The target is a nucleotidyltransferase from Chloroflexota bacteria, or possibly one domain of it. The site combines a helix rich in leucines, a neighbouring strand, and a loop that leads into a second helix.

Target sequence: MNNPTKQALTLDDLRGLRGQILAIVARNKAEDVRVFGSVARGEATPESDVDFLVTFQPGASLYDLSGLVLDLKELLGCDVNVVSDHPGLRERFRRRIMRDAVPL

The starting design is a 78-residue helical minibinder: QEERYSFSLLLFYLASPYPEVEPATPEYRRRAREIGERYKRAAKEAKSKEELFEALEELARELYEAIMENEERLARAQ

Folding the sequences together gives this model.
């Protein structure tokens, strides 16, 4: 069965799914989710990935990253990129993300 | 074994487009970029959480090796 639409996801679409996104984020040991990139700028196309910035809780592992990526892909029906906000993230890159980033 | 690059630290490297290694040799930059591209491909193609996790574990080991090789090259340049 084809999806009913091939439209780009918008920030409003993501906010309509906020409860489900937050549940996915929490069960994969992350918090403080923000959206950045083309969706946050209102420039997404149907082929665009959705970019998320999250903070992983202490004790998170690569399994939690794997679960977060796949659970978000399943919910949203598109590819996602997850960036971990952590002390080692390069400051210039973090600053670029935060220019666009909006809380969900 | 030496715990300098713990599993938790490698999680942060893999979820970051720019690993926290400085100074970085050109060889390290090239290898780190290849690892990042393989992560993106694995994330697109994996059919289960277990499959993606196994791929990420392999990439984390490769990243650890790249970091150690970078440190060794820098030490020899002294």
């Amino acid at each position: 069965m084809n999806n009913p639409t091939k439209q780009a996801l918008t920030l409003d679409d993501l906010r309509g799914l906020r409860g489900q996104i937050l549940a996915i984020v929490a069960r994969n040991k992350a918090e403080d989710v923000r959206v950045f990139g083309s969706v946050a700028r209102g420039e997404a196309t149907p082929e665009s990935d959705v970019d998320f910035l999250v903070t992983f809780q202490p004790g998170a592992s690569l399994y939690d990253l794997s679960g977060l990526v796949l659970d978000l892909k399943e919910l949203l029906g598109c590819d996602v990129n997850v960036v971990s906000d952590h002390p080692g993230l390069r400051e210039r890159f973090r600053r670029r993300i935060m220019r666009d980033a909006v809380p969900l | 074994q030496e715990e300098r690059y713990s599993f938790s630290l490698l999680l942060f490297y893999l979820a970051s487009p720019y690993p926290e290694v400085e100074p970085a040799t050109p060889e390290y930059r090239r290898r780190a970029r290849e690892i990042g591209e393989r992560y993106k491909r694995a994330a697109k193609e994996a059919k289960s959480k277990e499959e993606l996790f196994e791929a990420l574990e392999e990439l984390a080991r490769e990243l650890y090796e790249a970091i150690m090789e970078n440190e060794e090259r820098l030490a020899r340049a002294q």

All structures and binding changes here are computational predictions, not observations. Each step makes replacements in the reference, the best design so far, and they are kept only if the variant beats it. Replaced residues always belong to the binder, and the residues they touch to the target.

Q: Binder Ser16 grazes target His86 and Leu89, Ser48 grazes Leu70, and Glu50 hydrogen-bonds to Tyr63. Where does a variant with histidine, leucine and tyrosine in their respective places land?

A: Far below the reference, by prediction. No reliable bound structure emerges, so the contacts offer no explanation.

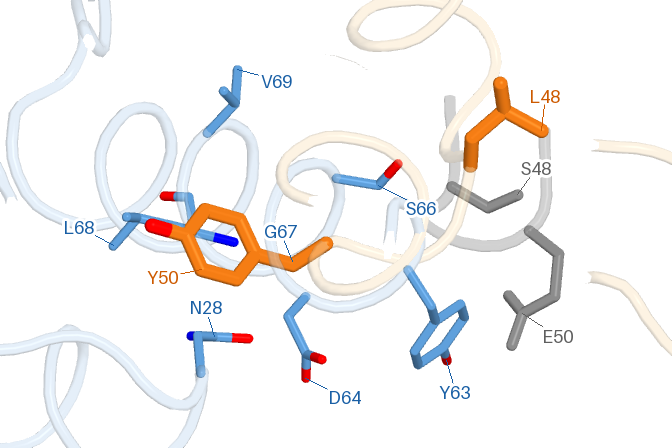
Tyrosine in place of Glu50 and leucine in place of Ser48, overlaid on the earlier pose near target Tyr63 and Gly67, with old side chains gray, new ones orange and target residues blue. Only one of the repeated predictions is pictured each time, with dashes for its possible hydrogen bonds; only those that persist from model to model count as bonds in the text.

Q: Phe12 rests on target His86 and bonds to it through the backbone, while Glu57 skims Leu62. Do valine in place of Phe12 and proline in place of Glu57 reduce affinity?

A: Yes, predicted affinity falls. Val12 still meets His86 but loses the hydrogen bond, and proline may disturb the binder's third helix.

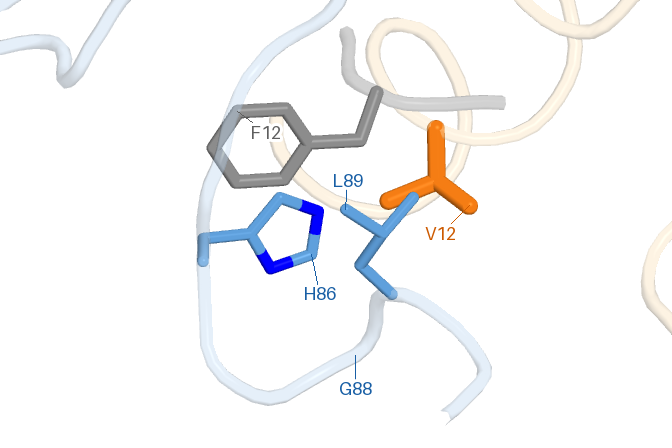
Valine in place of Phe12 near target His86 and Leu89, with the old binder overlaid on the new pose.

Q: Lys44 contacts target Lys73 and Asp79, and Leu52 sits against Ser66, Val69 and Leu70. Do aspartate in place of Lys44 and glutamine in place of Leu52 strengthen or weaken the complex?

A: They weaken it greatly in the model, leaving its placement uncertain. Aspartate might repel Asp79, and glutamine probably suits the greasy patch poorly.

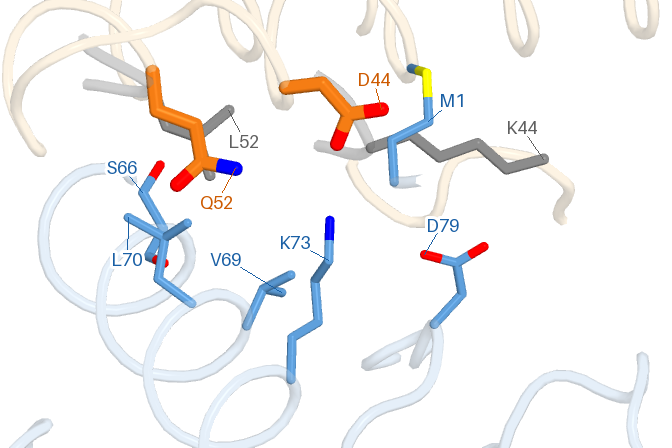
Glutamine in place of Leu52 and aspartate in place of Lys44, with target Val69, Leu70, Lys73 and Asp79.

Q: Tyr39 brushes target Leu65, Val69 and Val82, while Phe53 lies on Leu62 and Tyr63. How does arginine in place of Tyr39, with isoleucine in place of Phe53, compare with the reference?

A: It is predicted to be much worse, with no dependable docking arrangement. A charge beside three nonpolar residues is a plausible culprit, though isoleucine may contribute.

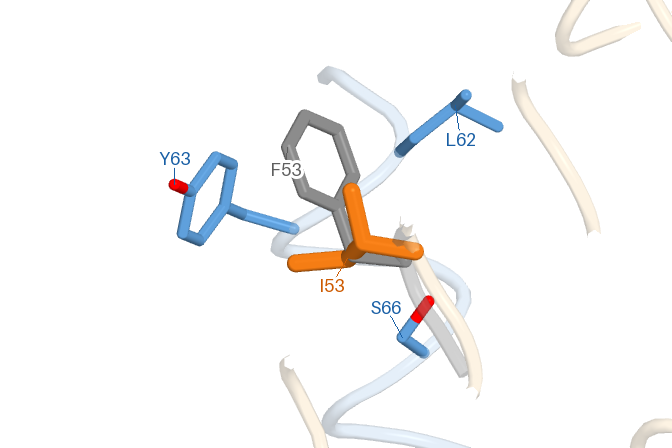
Isoleucine in place of Phe53, beside target Leu62, Tyr63 and Ser66.

Q: Phe12 lies against target His86, and Glu57 at the edge of Leu62. Do leucine in place of Phe12 and tryptophan in place of Glu57 cost affinity?

A: Yes, computed affinity drops. The binder shifts, and both newcomers reach Leu62, with Leu12 leaving His86. Binder Leu11 loses Leu62 and Leu65, so the new packing may merely displace the old.

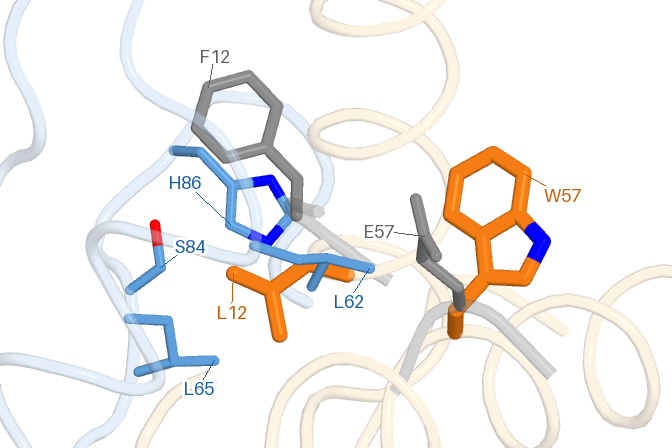
Leucine in place of Phe12 and tryptophan in place of Glu57, with target Leu62, Leu65 and His86.

Q: Glu20 and Lys40 lightly touch target Gly88 and Asn81 respectively, and Leu56 contacts Leu62 and Leu65. What do leucine in place of Glu20, alanine in place of Lys40 and valine in place of Leu56 do to the complex?

A: They are predicted to weaken it. Leu20 and Ala40 find no lasting partner, and Val56 keeps only Leu62, probably being too short to reach Leu65.

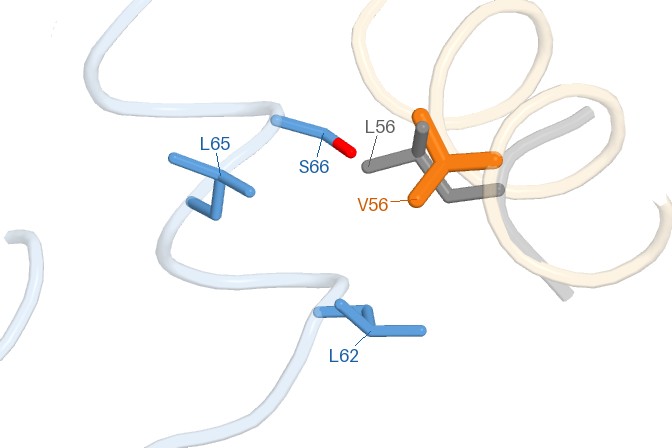
Valine in place of Leu56, near target Leu62 and Leu65.

Q: Phe12 meets target His86, while Ala15 touches Leu65 and shares a backbone hydrogen bond with Ser84. Where does serine in place of each land?

A: Above the reference in the prediction, so both are kept. Ser12 hydrogen-bonds to His86, and Ser15 to the backbone of Val82 and Ser84. Small hydroxyl groups seem to suit this exposed strand and loop, though their separate contributions are unknown.

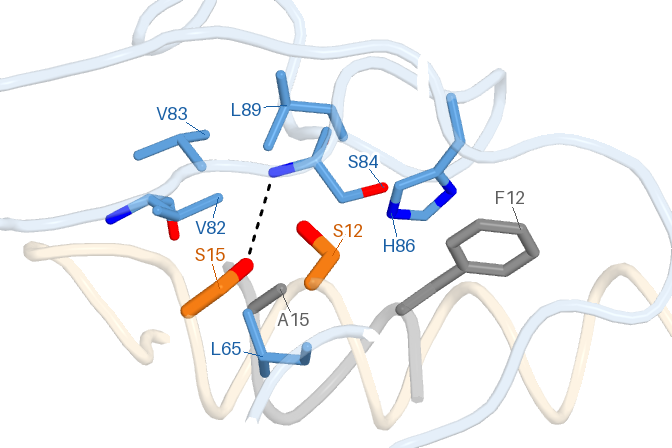
Serines in place of Ala15 and Phe12, with target Val82, Ser84 and His86.

Q: Leu14 grazes target Leu62, and the backbone of Ala43 bonds to Lys73. Do methionine in place of Leu14 and glutamate in place of Ala43 lower affinity?

A: Yes, modelled affinity decreases. Met14 makes no stable contact. Glu43 adds Val69, but binder Lys44 loses its bond to Lys73. An acid may be unwelcome so near target Asp79.

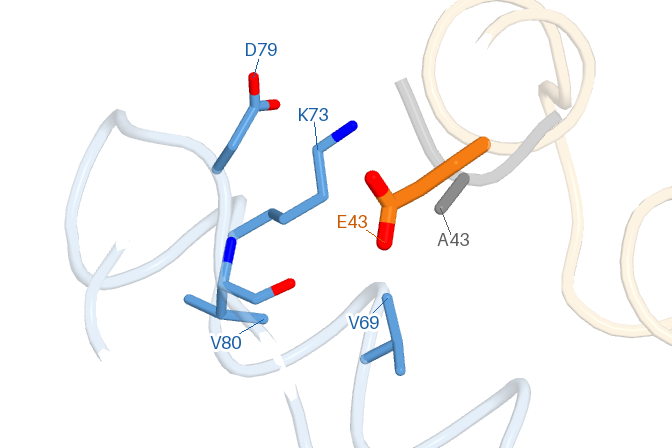
Glutamate in place of Ala43, near target Val69, Lys73 and Asp79.

Q: Ser8 contacts target His86, Pro17 rests on Phe93, and Ala43 bonds to Lys73. Do glutamate in place of Ser8, valine in place of Pro17 and proline in place of Ala43 tighten or loosen the complex?

A: Neither, by prediction, and the reference stays. Pro43 trades Lys73 for Val69, while contacts with His86 and Phe93 fade. The contacts do not explain why these losses cost so little.

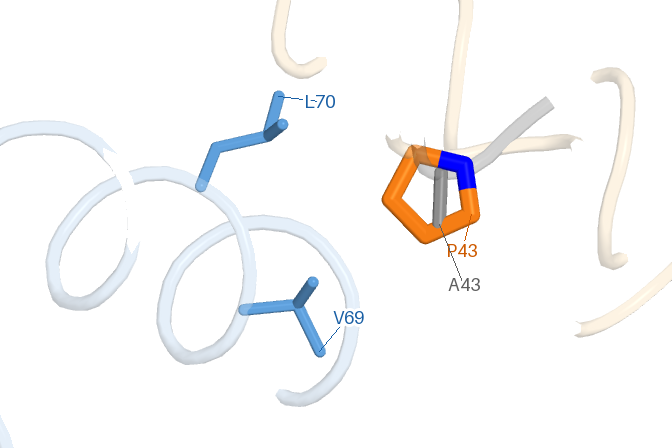
Proline in place of Ala43, beside target Val69 and Leu70.

Q: Tyr5 leans on target Pro87, while Glu20 skims Arg90 and Glu57 skims Leu62. Where do arginine in place of Tyr5, histidine in place of Glu20 and aspartate in place of Glu57 leave the design?

A: Below the reference, as computed. His20 gains Leu89 and Phe93, but Arg5 lets go of the target and binder Ser12 loses His86. The looser hold on that loop may outweigh the gain.

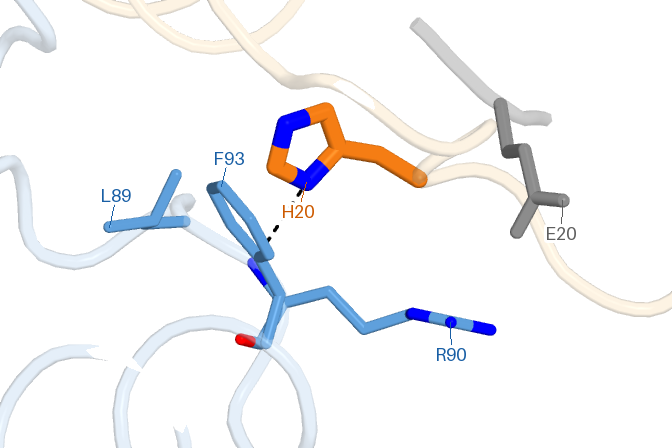
Histidine in place of Glu20, with target Leu89, Arg90 and Phe93.

Q: Tyr39 just reaches target Val69, and Phe53 covers Leu62 and Tyr63. Do phenylalanine in place of Tyr39 and alanine in place of Phe53 reduce affinity?

A: No, predicted affinity rises, and this becomes the reference. Phe39 settles against Leu65, while Ala53 retains Tyr63 and a backbone bond to Ser66. Removing the hydroxyl at 39 may suit the nonpolar surroundings, and the large ring at 53 appears dispensable in this pairing.

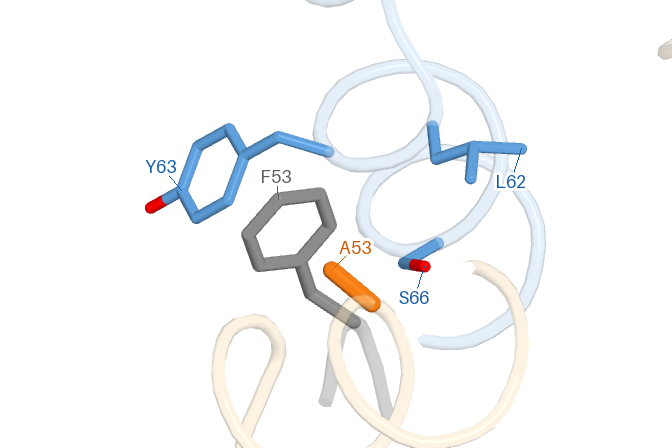
Alanine in place of Phe53, facing target Leu62, Tyr63 and Ser66.

Q: Ser8 hydrogen-bonds to target His86, and Lys44 has a salt bridge to Asp79 and a backbone bond to Lys73. Do glutamine in place of Ser8 and proline in place of Lys44 strengthen or weaken the complex?

A: They weaken it sharply in the model. Gln8 finds the backbone of target Gln57, but Pro44 hardly reaches either old partner. Losing the charge pair is a likely cause.

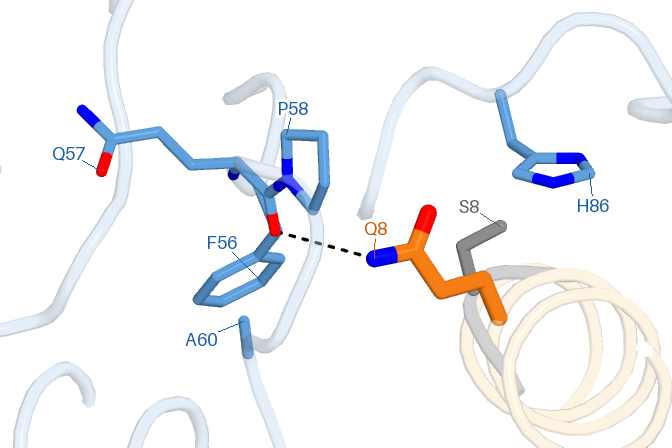
Glutamine in place of Ser8, near target Gln57 and His86.

Q: Ser8 bonds to target His86, Leu9 touches His86 and Gly88, and Ala43 now only brushes Val69, Leu70 and Lys73. Where does a variant with phenylalanine, glycine and arginine in their respective places land?

A: Above the reference, by prediction, and all three carry forward. The binder shifts, with Phe8 nestling among target Phe56, Ser61, Leu62, Leu65, Ser84 and His86. The Gly9 backbone bonds to His86, while Arg43 forms a salt bridge with Asp49 and hydrogen bonds with Asn81 and Lys73. A filled pocket and a new charge pair could both help.

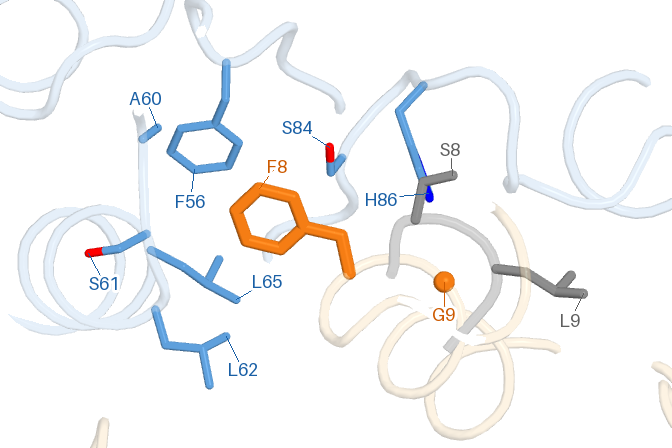
Phenylalanine in place of Ser8 and glycine in place of Leu9 near target Phe56, Leu65 and His86, with the old binder overlaid on the new pose.

Q: Tyr13 hydrogen-bonds to target Arg90, Glu20 forms a salt bridge with it, and Leu52 contacts Ser66, Val69 and Leu70. Do tryptophans in place of Tyr13 and Glu20, with asparagine in place of Leu52, cut affinity?

A: Yes, predicted affinity falls steeply. Both tryptophans still reach Arg90, but the salt bridge is gone, and Asn52 keeps only Ser66. As with glutamine earlier, a polar residue at 52 seems a poor substitute.

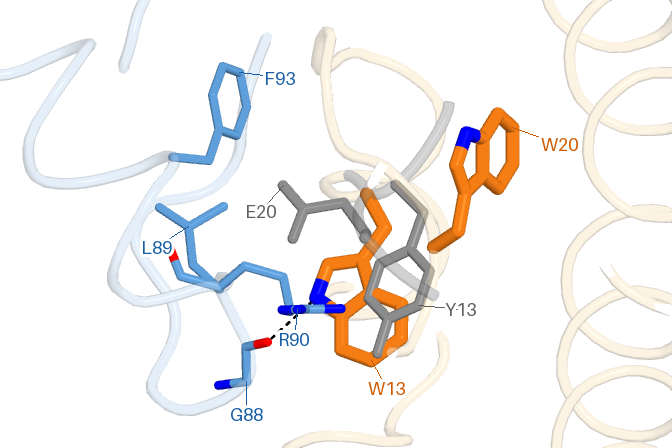
Tryptophans in place of Glu20 and Tyr13, with target Gly88, Arg90 and Phe93.

Q: Phe8 fills its pocket, Tyr18 lies on target Arg92, Phe93 and Arg96, and Ala46 grazes Leu70. How do histidine in place of Phe8, tryptophan in place of Tyr18 and valine in place of Ala46 affect the complex?

A: They weaken it greatly, as modelled. His8 loses Ser61, Leu62 and Leu65, Trp18 loses Phe93, and Val46 adds nothing. The smaller, more polar ring at 8 probably matches the leucines less well.

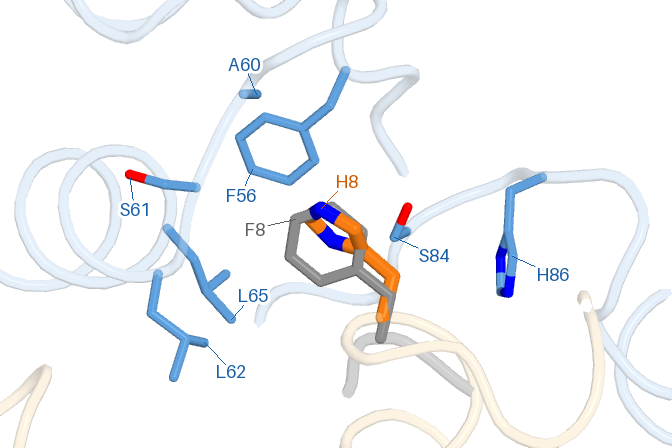
Histidine in place of Phe8, among target Phe56, Leu62, Leu65 and His86.

Q: Gln1 has no regular partner, while Ser15 now bonds to target Asn81 and touches Phe93. Where do methionine in place of Gln1 and alanine in place of Ser15 put the design?

A: Below the reference, in the prediction. Met1 stays free, and Ala15 holds Asn81 only through its backbone. With position 1 away from the interface, the missing hydroxyl is the likelier cause.

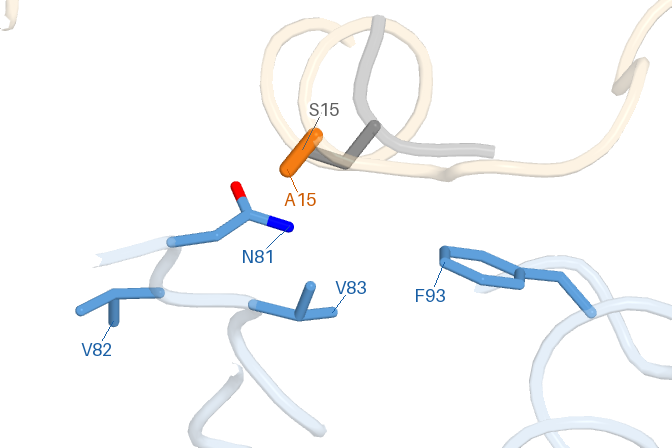
Alanine in place of Ser15, near target Asn81 and Phe93.

Q: Leu11 skims target Leu62 and Leu65, Ser15 bonds to Asn81, and Lys44 pairs with Asp79. Do methionine in place of Leu11, leucine in place of Ser15 and asparagine in place of Lys44 reduce affinity?

A: Yes, computed affinity drops a long way. Met11 and Leu15 both meet Leu65, but the Asn81 bond and Asp79 salt bridge vanish. Extra nonpolar contact apparently cannot make up for them.

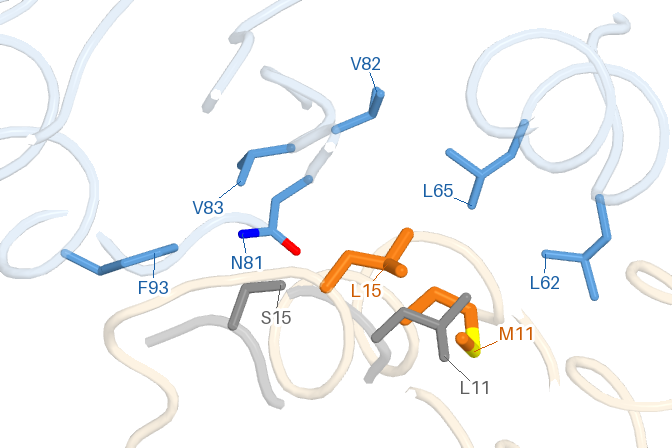
Leucine in place of Ser15 and methionine in place of Leu11, with target Leu65, Asn81 and Phe93.

The best design comes from the thirteenth step and carries Phe8, Gly9, Ser12, Ser15, Phe39, Arg43 and Ala53. It is predicted to bind far better than the start, with a confidently modelled interface.

Final sequence: QEERYSFFGLLSYLSSPYPEVEPATPEYRRRAREIGERFKRARKEAKSKEELAEALEELARELYEAIMENEERLARAQ

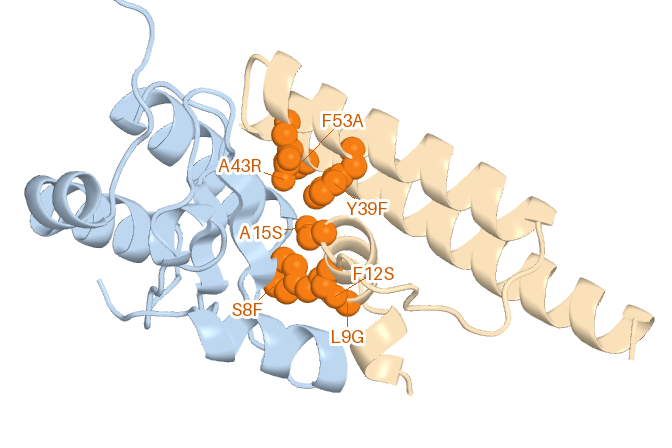
The final complex, with the target pale blue, the binder pale orange and side chains that differ from the start as orange spheres.

Since replacements came in groups, the lessons for single positions are inferences. The predictions favor a nonpolar centre, with binder Phe8 in the pocket by target Phe56, Leu62 and Leu65, and binder Leu52 on target Val69 and Leu70. They favor small residues at binder positions 9, 12 and 53, and a hydroxyl at 15 for target Asn81.

Around the rim they favor complementary charges: binder Arg43 and Lys44 for target Asp49 and Asp79, and binder Glu20, alongside Tyr13, for target Arg90. Binder Tyr18 covers target Arg92, Phe93 and Arg96. What they suggest avoiding is a polar residue at 52, a charge at 39, an acid at 43, or giving up the serine at 15 or the lysine at 44.